User: A helix-borne tyrosine stands among acidic residues at this site on homoserine kinase. What does a nanobody need to bind there?

Target: MGWEGLWQWGDDVARLEPLAEGVANDVWTVRVGGRVAVGRLGVRSDADLAWETGLLGHLHRAGLTVPVPIPTVDGRLFAAGLVVMTHVEGGPPETRDDWRRVAETLHKLHRLTRDWPQRPGWRSSGDLLHAETGTRIDLRAMPPEGVARCRAAWARLVGRPTCVVHGDLNPGNVRMTGERVALIDWDESRVDVPELDLVLPDNAAGLDDGLYDVAAQASAAWEAAVCWEDDYAVRRLAEVRAR

Starting nanobody: EVQLVESGGGLVQPGGSLRLSCAASGRLSSFVAVAWYRQAPGKGRELVAGIPWNGITSYADSVKGRFTISRDNAKNTLYLQMNSLRPEDTAVYYCAATSGSSSRYWIRSENAFKYWGQGTLVTVSS

The predicted pose of the binder on its target:
């Protein structure tokens, strides 16, 4: 079906400009219903797309600013691997206060999703203490000593409550409009420990120093695993302390 | 809209030191990553060092222990301190930045970097 499936959102539809190419998605601005939106086309399963669009709907209704799925003319939130979402305006977080507001938004996300089911095919950092694969991770491709270091880092967060994490918090995935915070690009979102989302500039989430360090090590370990065998991943692994 | 301007290049003897600077027109702390790349004659550009938004620096193996990347957010300036220079460090050095949504490949793929300076030449020669 491909981008031809965009007709399912109406008669006056068009692909406009490319935004990004990623491992999972081809991303464009699109015209739908007389407005500019964001289209994402990928190879993600219907179960994955249903999880993501269901999550975004839930967060939107609860008052978070997120990309909102725009339904097809017959009411579906995605079709044949294609999803269309509202375009979110704003600039990156720049100030210490901006990052504090991001932390507040993340805490709200984490509270709203304590009982959320896991994203189909995904494994949490805790699951990977014993499992060797997830949707984006194959620990078998990593050196055994590296796997042991990653697991040691994740093990320090075992037993903590889980929730949906954004999973890819960086300035490019935040949109600020005055004091309002929007979180975009939920491709890495999954159920995991919230501390993985909370390694923010100037410790804006207010973690005590010991927990901040534990979270930072676990986050570095996750990045090493999900990006393996990228040279970046090797450097992130080198930053995860032995034992 | 973001402009990056390098300075500090020049001719230096082997074993010498140089400090490169990159002045940015936008806030450095708002970028997903900032980095130094270099391009030797007849070769492709390669990553020298990078600072992602979370502050954890990365270095190419060929420069570890000799080069230090840093930034001064108050002066909006990225630095590269280059010590124990070798003839093989001869290259044009580029400052680069990205504010895009691309996540974990930002330091390792020059295609992730949207903003580039004009470069400053470093020559290490007797």
């Amino acid at each position: 079906m491909g981008w031809e499936g965009l007709w399912q959102w109406g008669d006056d539809v068009a692909r406009l400009e490319p935004l990004a190419e990623g491992v999972a998605n081809d991303v464009w601005t699109v015209r739908v219903g007389g407005r500019v939106a964001v289209g994402r086309l990928g190879v993600r399963s219907d179960a994955d797309l249903a999880w993501e669009t269901g999550l975004l709907g839930h967060l939107h209704r609860a008052g978070l600013t997120v990309p909102v799925p725009i339904p097809t003319v017959d009411g579906r939130l995605f079709a044949a691997g294609l999803v269309v979402m509202t375009h979110v305006e704003g600039g990156p977080p720049e100030t210490r206060d901006d990052w504090r507001r991001v932390a507040e938004t993340l805490h709200k996300l984490h509270r709203l999703t304590r009982d959320w089911p896991q994203r189909p095919g995904w494994r949490s950092s805790g699951d990977l203490l014993h499992a060797e694969t997830g949707t984006r991770i194959d620990l078998r491709a990593m050196p055994p000593e590296g796997v042991a270091r990653c697991r040691a880092a994740w093990a320090r967060l075992v037993g903590r409550p889980t929730c949906v994490v954004h999973g890819d918090l960086n300035p490019g995935n935040v949109r600020m409009t005055g004091e309002r915070v929007a979180l975009i690009d939920w491709d890495e979102s999954r159920v995991d420990v919230p501390e993985l989302d909370l390694v923010l500039p100037d410790n804006a989430a207010g973690l005590d120093d010991g927990l901040y360090d534990v979270a930072a090590q676990a986050s570095a370990a996750w990045e090493a695993a999900v990006c393996w065998e990228d040279d970046y991943a090797v450097r992130r692994l080198a930053e995860v302390r032995a034992r | 809209e973001v402009q990056l301007v390098e300075s500090g290049g020049g001719l230096v003897q082997p074993g010498g030191s140089l400090r490169l600077s990159c002045a940015a027109s936008g806030r450095l702390s708002s970028f997903v990553a900032v980095a130094w790349y270099r391009q030797a004659p007849g070769k492709g550009r390669e990553l020298v060092a990078g600072i992602p938004w979370n502050g954890i620096t990365s270095y190419a193996d060929s420069v570890k222990g000799r080069f230090t990347i840093s930034r001064d957010n108050a002066k909006n300036t990225l630095y590269l301190q280059m010590n124990s220079l070798r003839p093989e460090d001869t290259a044009v050095y580029y400052c680069a930045a990205t504010s895009g949504s691309s996540s974990r490949y930002w330091i390792r793929s020059e295609n992730a970097f949207k903003y580039w300076g004009q470069g400053t030449l470093v020559t290490v020669s007797s």

Advisor: Variants can suggest an answer, though every structure and binding outcome here is computed, not measured. Numbering runs sequentially along each chain, without an antibody scheme. Each mutant is built on and compared with the incumbent, the best design so far.

User: What would you expect R108E to do to binding?

Advisor: Weaken it, by prediction. The binder's Arg108, in CDR3, rests against target Asp230. Glutamate plausibly repels that acid, and the mutant finds no reliable pose. The start remains the incumbent.

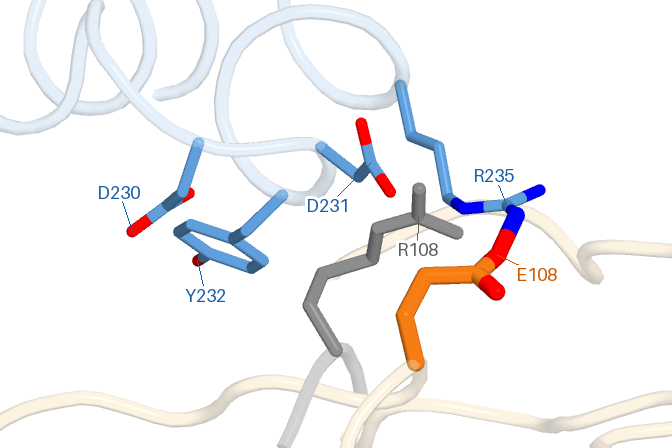
R108E, with the old side chain gray, the new one orange, and target residues including Asp230 and Asp231 blue. These views use one predicted model apiece and draw its polar contacts as dashes; the text counts only contacts that most of the models share.

User: What outcome would you anticipate from I56V?

Advisor: A predicted improvement. In CDR2, Ile56 touches target Glu239, whereas valine lies against target Tyr232, Arg235 and Arg236. The binder's Tyr59 also gains a backbone hydrogen bond to target Asp231, so the smaller residue may let the loop settle closer. I56V is kept.

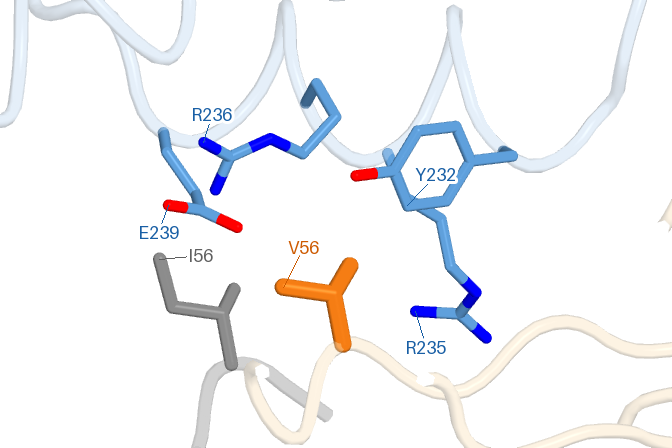
I56V beside target Tyr232, Arg235, Arg236 and Glu239.

User: After N54R and Y105F, how well does it bind?

Advisor: Less well, the model predicts. In CDR2, position 54 trades its hydrogen bond with target Tyr232 for one with the Val199 backbone. In CDR3, position 105 moves from target Val23 to Gly22. Either substitution could be responsible, and neither is kept.

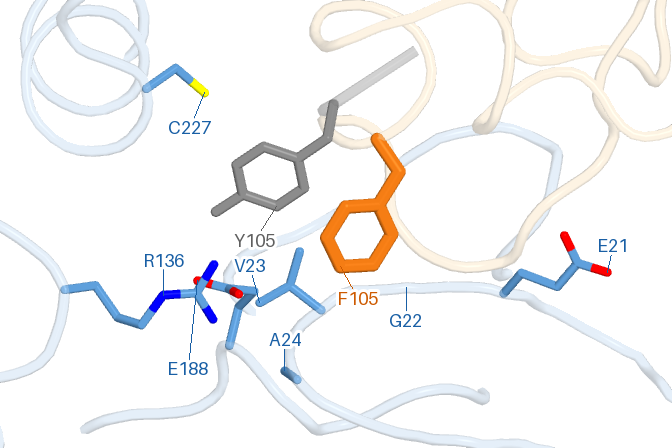
Y105F near target Gly22 and Val23.

User: Judge S58Y with Y105D: does binding drop?

Advisor: No, predicted binding holds steady. Tyr58 in CDR2 leans on target Arg235, while Asp105 only grazes target Val23. New hydrogen bonds to target Glu21 may offset contacts lost at Tyr232. The incumbent stays.

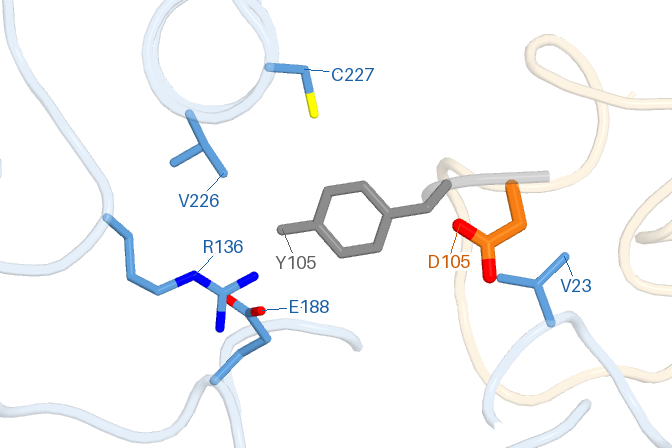
Y105D near target Val23, Arg136 and Glu188.

User: What should R27N with S101F do?

Advisor: Probably nothing, according to the model. Position 27 in CDR1 loses its salt bridge to target Glu94, though binder Ser30 gains a hydrogen bond there. Phe101 in CDR3 gives up serine's hydrogen bond to target Asp185 but lies against it and Glu21. The exchanges seem to cancel, and neither substitution is kept.

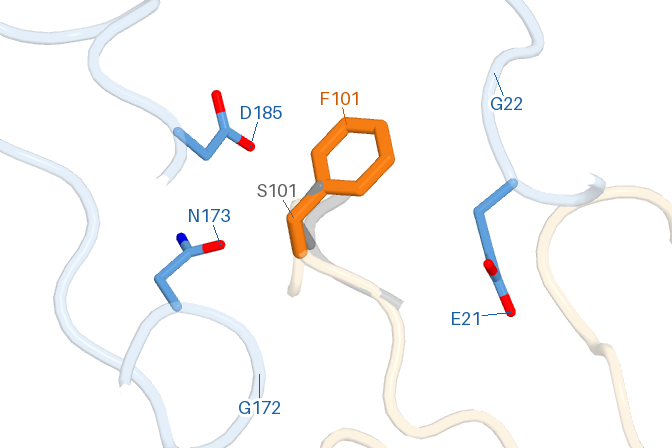
S101F near target Glu21 and Asp185.

User: What would you anticipate from N54D?

Advisor: A large predicted decline. The binder's Asn54 hydrogen-bonds to target Tyr232, and with aspartate no dependable pose emerges. The two are nearly the same shape, which points to the added charge or the lost amide donor. Asn54 stays.

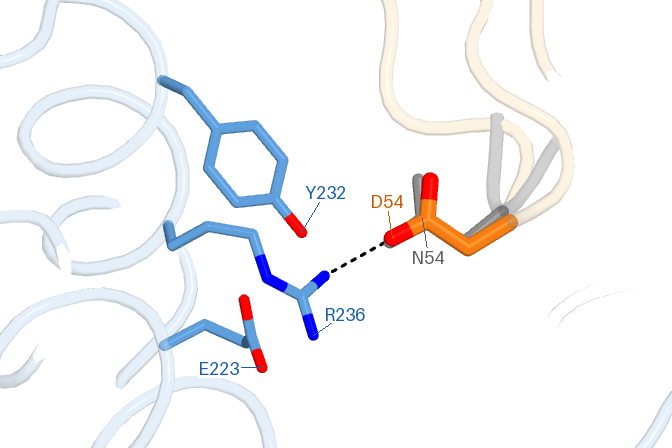
N54D near target Glu223, Tyr232 and Arg236.

User: How well does it bind after S101G and Y105R?

Advisor: Better than before, by prediction. Gly101 loses serine's hydrogen bond and packing with target Asp185. Arg105 gives up tyrosine's contact with target Val23 and merely brushes Ala20 and Gly22. These contacts do not explain the gain. Both substitutions carry forward.

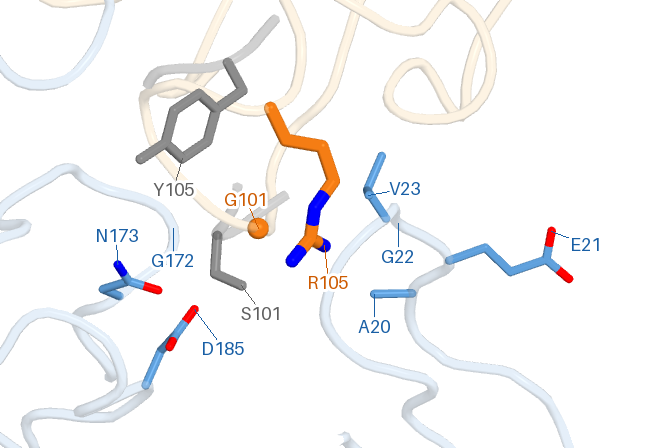
S101G and Y105R near target Ala20, Gly22, Val23 and Asp185.

User: Does binding drop with P52A and R104Y?

Advisor: No, it climbs in the model. Arg104 in CDR3 forms salt bridges with target Asp168, Glu188 and Glu223. Tyrosine instead hydrogen-bonds to Glu188 and fits against Glu223, Val226, Cys227 and Tyr232, perhaps suiting the pocket's partly nonpolar wall. The binder's Arg105 gains a salt bridge to target Glu188, while Ala52 in CDR2 largely loses proline's contact with target Tyr232. Both substitutions join the incumbent.

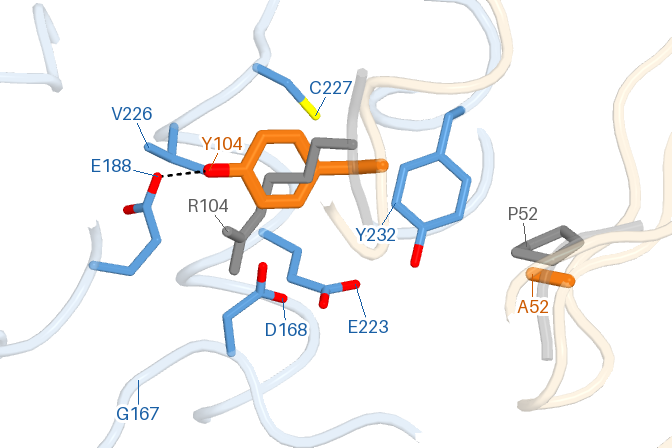
R104Y and P52A with target Glu188, Glu223, Val226, Cys227 and Tyr232.

User: What do you expect W53N with R105M to do?

Advisor: Weaken predicted binding greatly. Trp53 in CDR2 nestles against target Trp99, Asn170, Pro171 and Pro201, a largely hydrophobic patch that asparagine probably cannot cover. Methionine also cannot keep Arg105's salt bridge to target Glu188. The mutant has no trustworthy pose, and the two effects cannot be separated. Neither is kept.

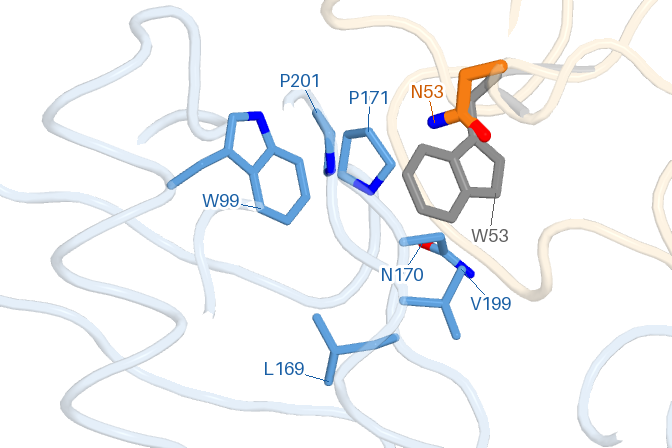
W53N, laid onto the earlier design's pose, near target Trp99, Pro171 and Pro201.

User: What outcome would A52S with S103V bring?

Advisor: Essentially no predicted change. Ser52, like alanine, hardly reaches target Tyr232. Val103 in CDR3 exchanges serine's hydrogen bonds to target Asp168 and Asn170 for packing against Tyr232, which may compensate. The incumbent stands.

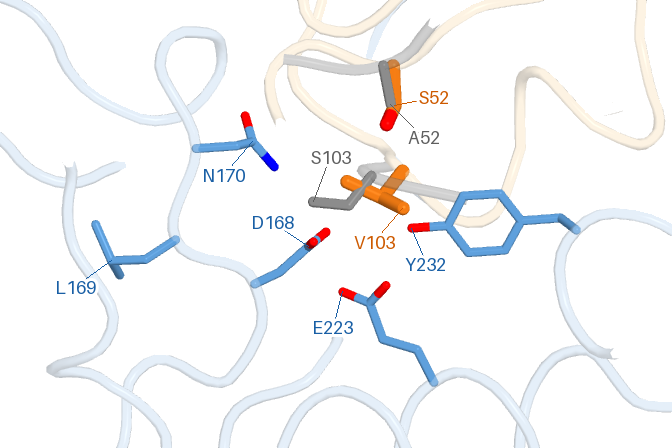
S103V and A52S near target Asp168, Asn170 and Tyr232.

User: After S109N, how well does it bind?

Advisor: About as well, the model suggests. Ser109 in CDR3 skims target Val23, while asparagine hydrogen-bonds to the target's Glu21 backbone. That bond may simply replace one with water. The substitution is not kept.

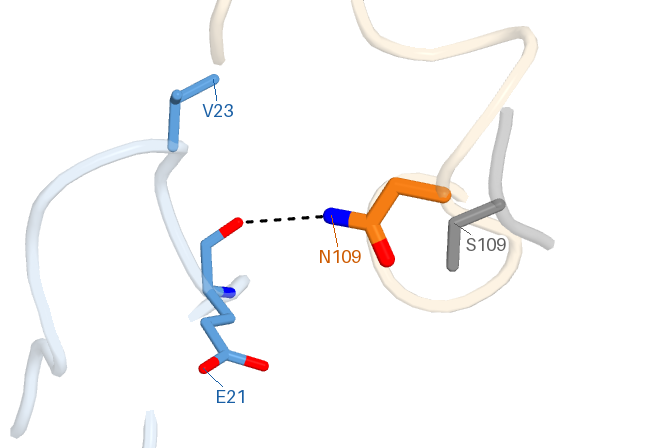
S109N beside target Glu21 and Val23.

User: Judge Y104R with S109N: does binding drop?

Advisor: Yes, predicted binding drops sharply. Arg104 regains salt bridges to target Asp168, Glu188 and Glu223, but binder Arg105 loses its own to Glu188, and binder Ser103 loses its bond to target Asn170. Asn109 only grazes target Glu21. Since S109N alone is neutral, losing the tyrosine is the likely cause, even in so acidic a pocket. The incumbent stays.

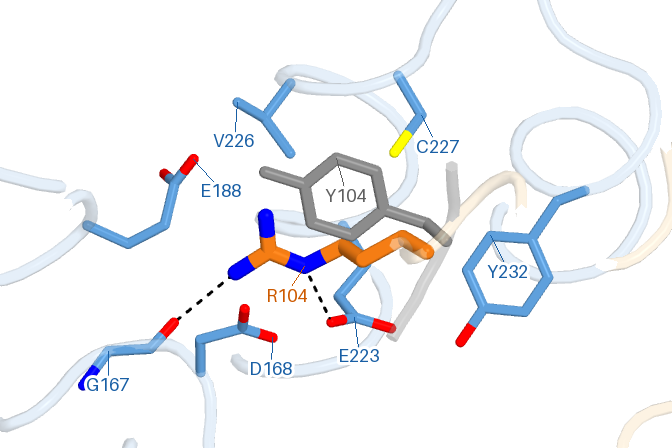
Y104R among target Asp168, Glu188 and Glu223.

User: What would S103P do?

Advisor: Probably weaken binding, by the model's account. Proline rests on target Tyr232 but lacks the hydroxyl and backbone NH of serine, which bonds to target Asp168 and Asn170. Binder Tyr104 also loses its bond to target Glu188. Because the Val103 mutant holds up, proline's constrained backbone may matter more than the missing hydroxyl. Ser103 stays.

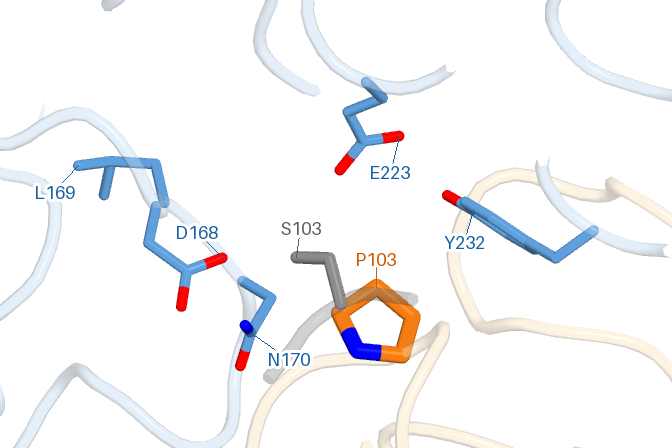
S103P near target Asp168, Asn170 and Tyr232.

User: What would you anticipate from W106I with R108Y?

Advisor: A steep predicted decline. Ile106 in CDR3 meets target Tyr232, which tryptophan scarcely reaches, but Tyr108 loses the salt bridge to target Asp230 and finds no lasting partner. Together with R108E, this suggests the arginine matters, although W106I may contribute. Neither is kept.

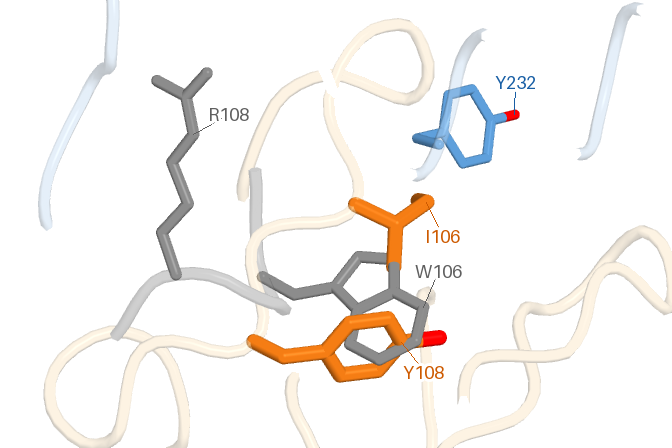
R108Y and W106I near target Tyr232, with the old binder laid onto the new pose.

User: How well does it bind after S58R and G101R?

Advisor: Less well, by prediction. Arg58 forms a salt bridge with target Asp230 and Arg101 with target Asp185, replacing hydrogen bonds to Asp231 and Asn170 respectively. The pose shifts, and binder Tyr59 and Lys64 lose their links to target Asp231. The added bulk may cost more than the charge pairs repay. The incumbent stands.

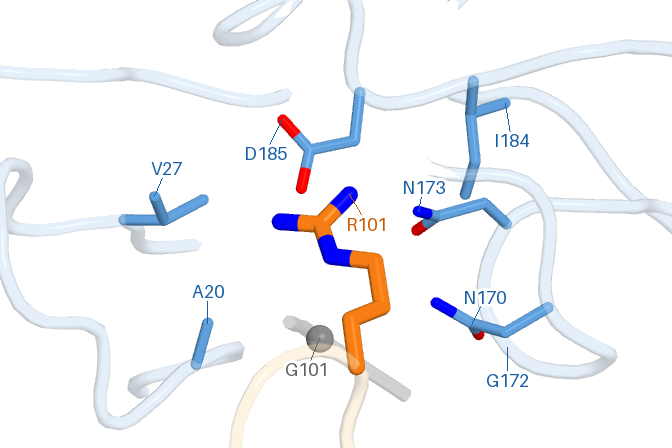
G101R near target Asn170 and Asp185.

User: Does binding drop with G100S and S103P?

Advisor: Yes, it drops in the model. Position 100 in CDR3 only brushes the target near Gly172 either way, while Pro103 again swaps bonds to target Asp168 and Asn170 for contact with Tyr232. Proline alone also lowers predicted binding, so it probably suffices to explain this. Neither is kept.

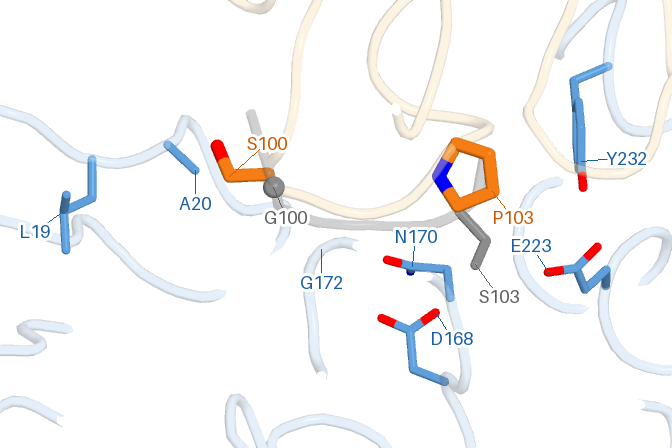
S103P and G100S near target Asp168, Asn170, Gly172 and Tyr232.

User: Which design ranks best overall?

Advisor: The one carrying P52A, I56V, S101G, R104Y and Y105R, predicted to bind far better than the start, with a confidently modelled interface.

Its sequence: EVQLVESGGGLVQPGGSLRLSCAASGRLSSFVAVAWYRQAPGKGRELVAGIAWNGVTSYADSVKGRFTISRDNAKNTLYLQMNSLRPEDTAVYYCAATSGGSSYRWIRSENAFKYWGQGTLVTVSS

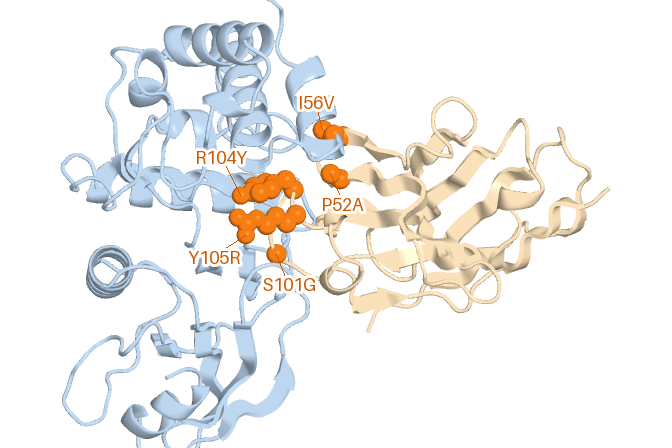
The final complex, with the target pale blue, the binder pale orange, and side chains that differ from the start as orange spheres.

User: What does this target want from a binder?

Advisor: The predictions favor two aromatic anchors on the binder: Trp53 on the patch around target Trp99 and Pro171, and Tyr104 against target Val226, Cys227 and Tyr232. Along the target's Asp231 to Arg236 stretch, they favor a compact valine at binder position 56, a neutral amide at 54, and polar links from Ser58, the Tyr59 backbone and framework Lys64. In CDR3, Arg105 and Arg108 pair with target Glu188 and Asp230, while the binder's small Gly101 and Ser103 bond to target Asn170.

They disfavor acids at binder positions 54 and 108, proline at 103, arginine at 104, and arginines at 58 and 101 together. Acidic as this site is, extra salt bridges do not reliably improve predicted binding.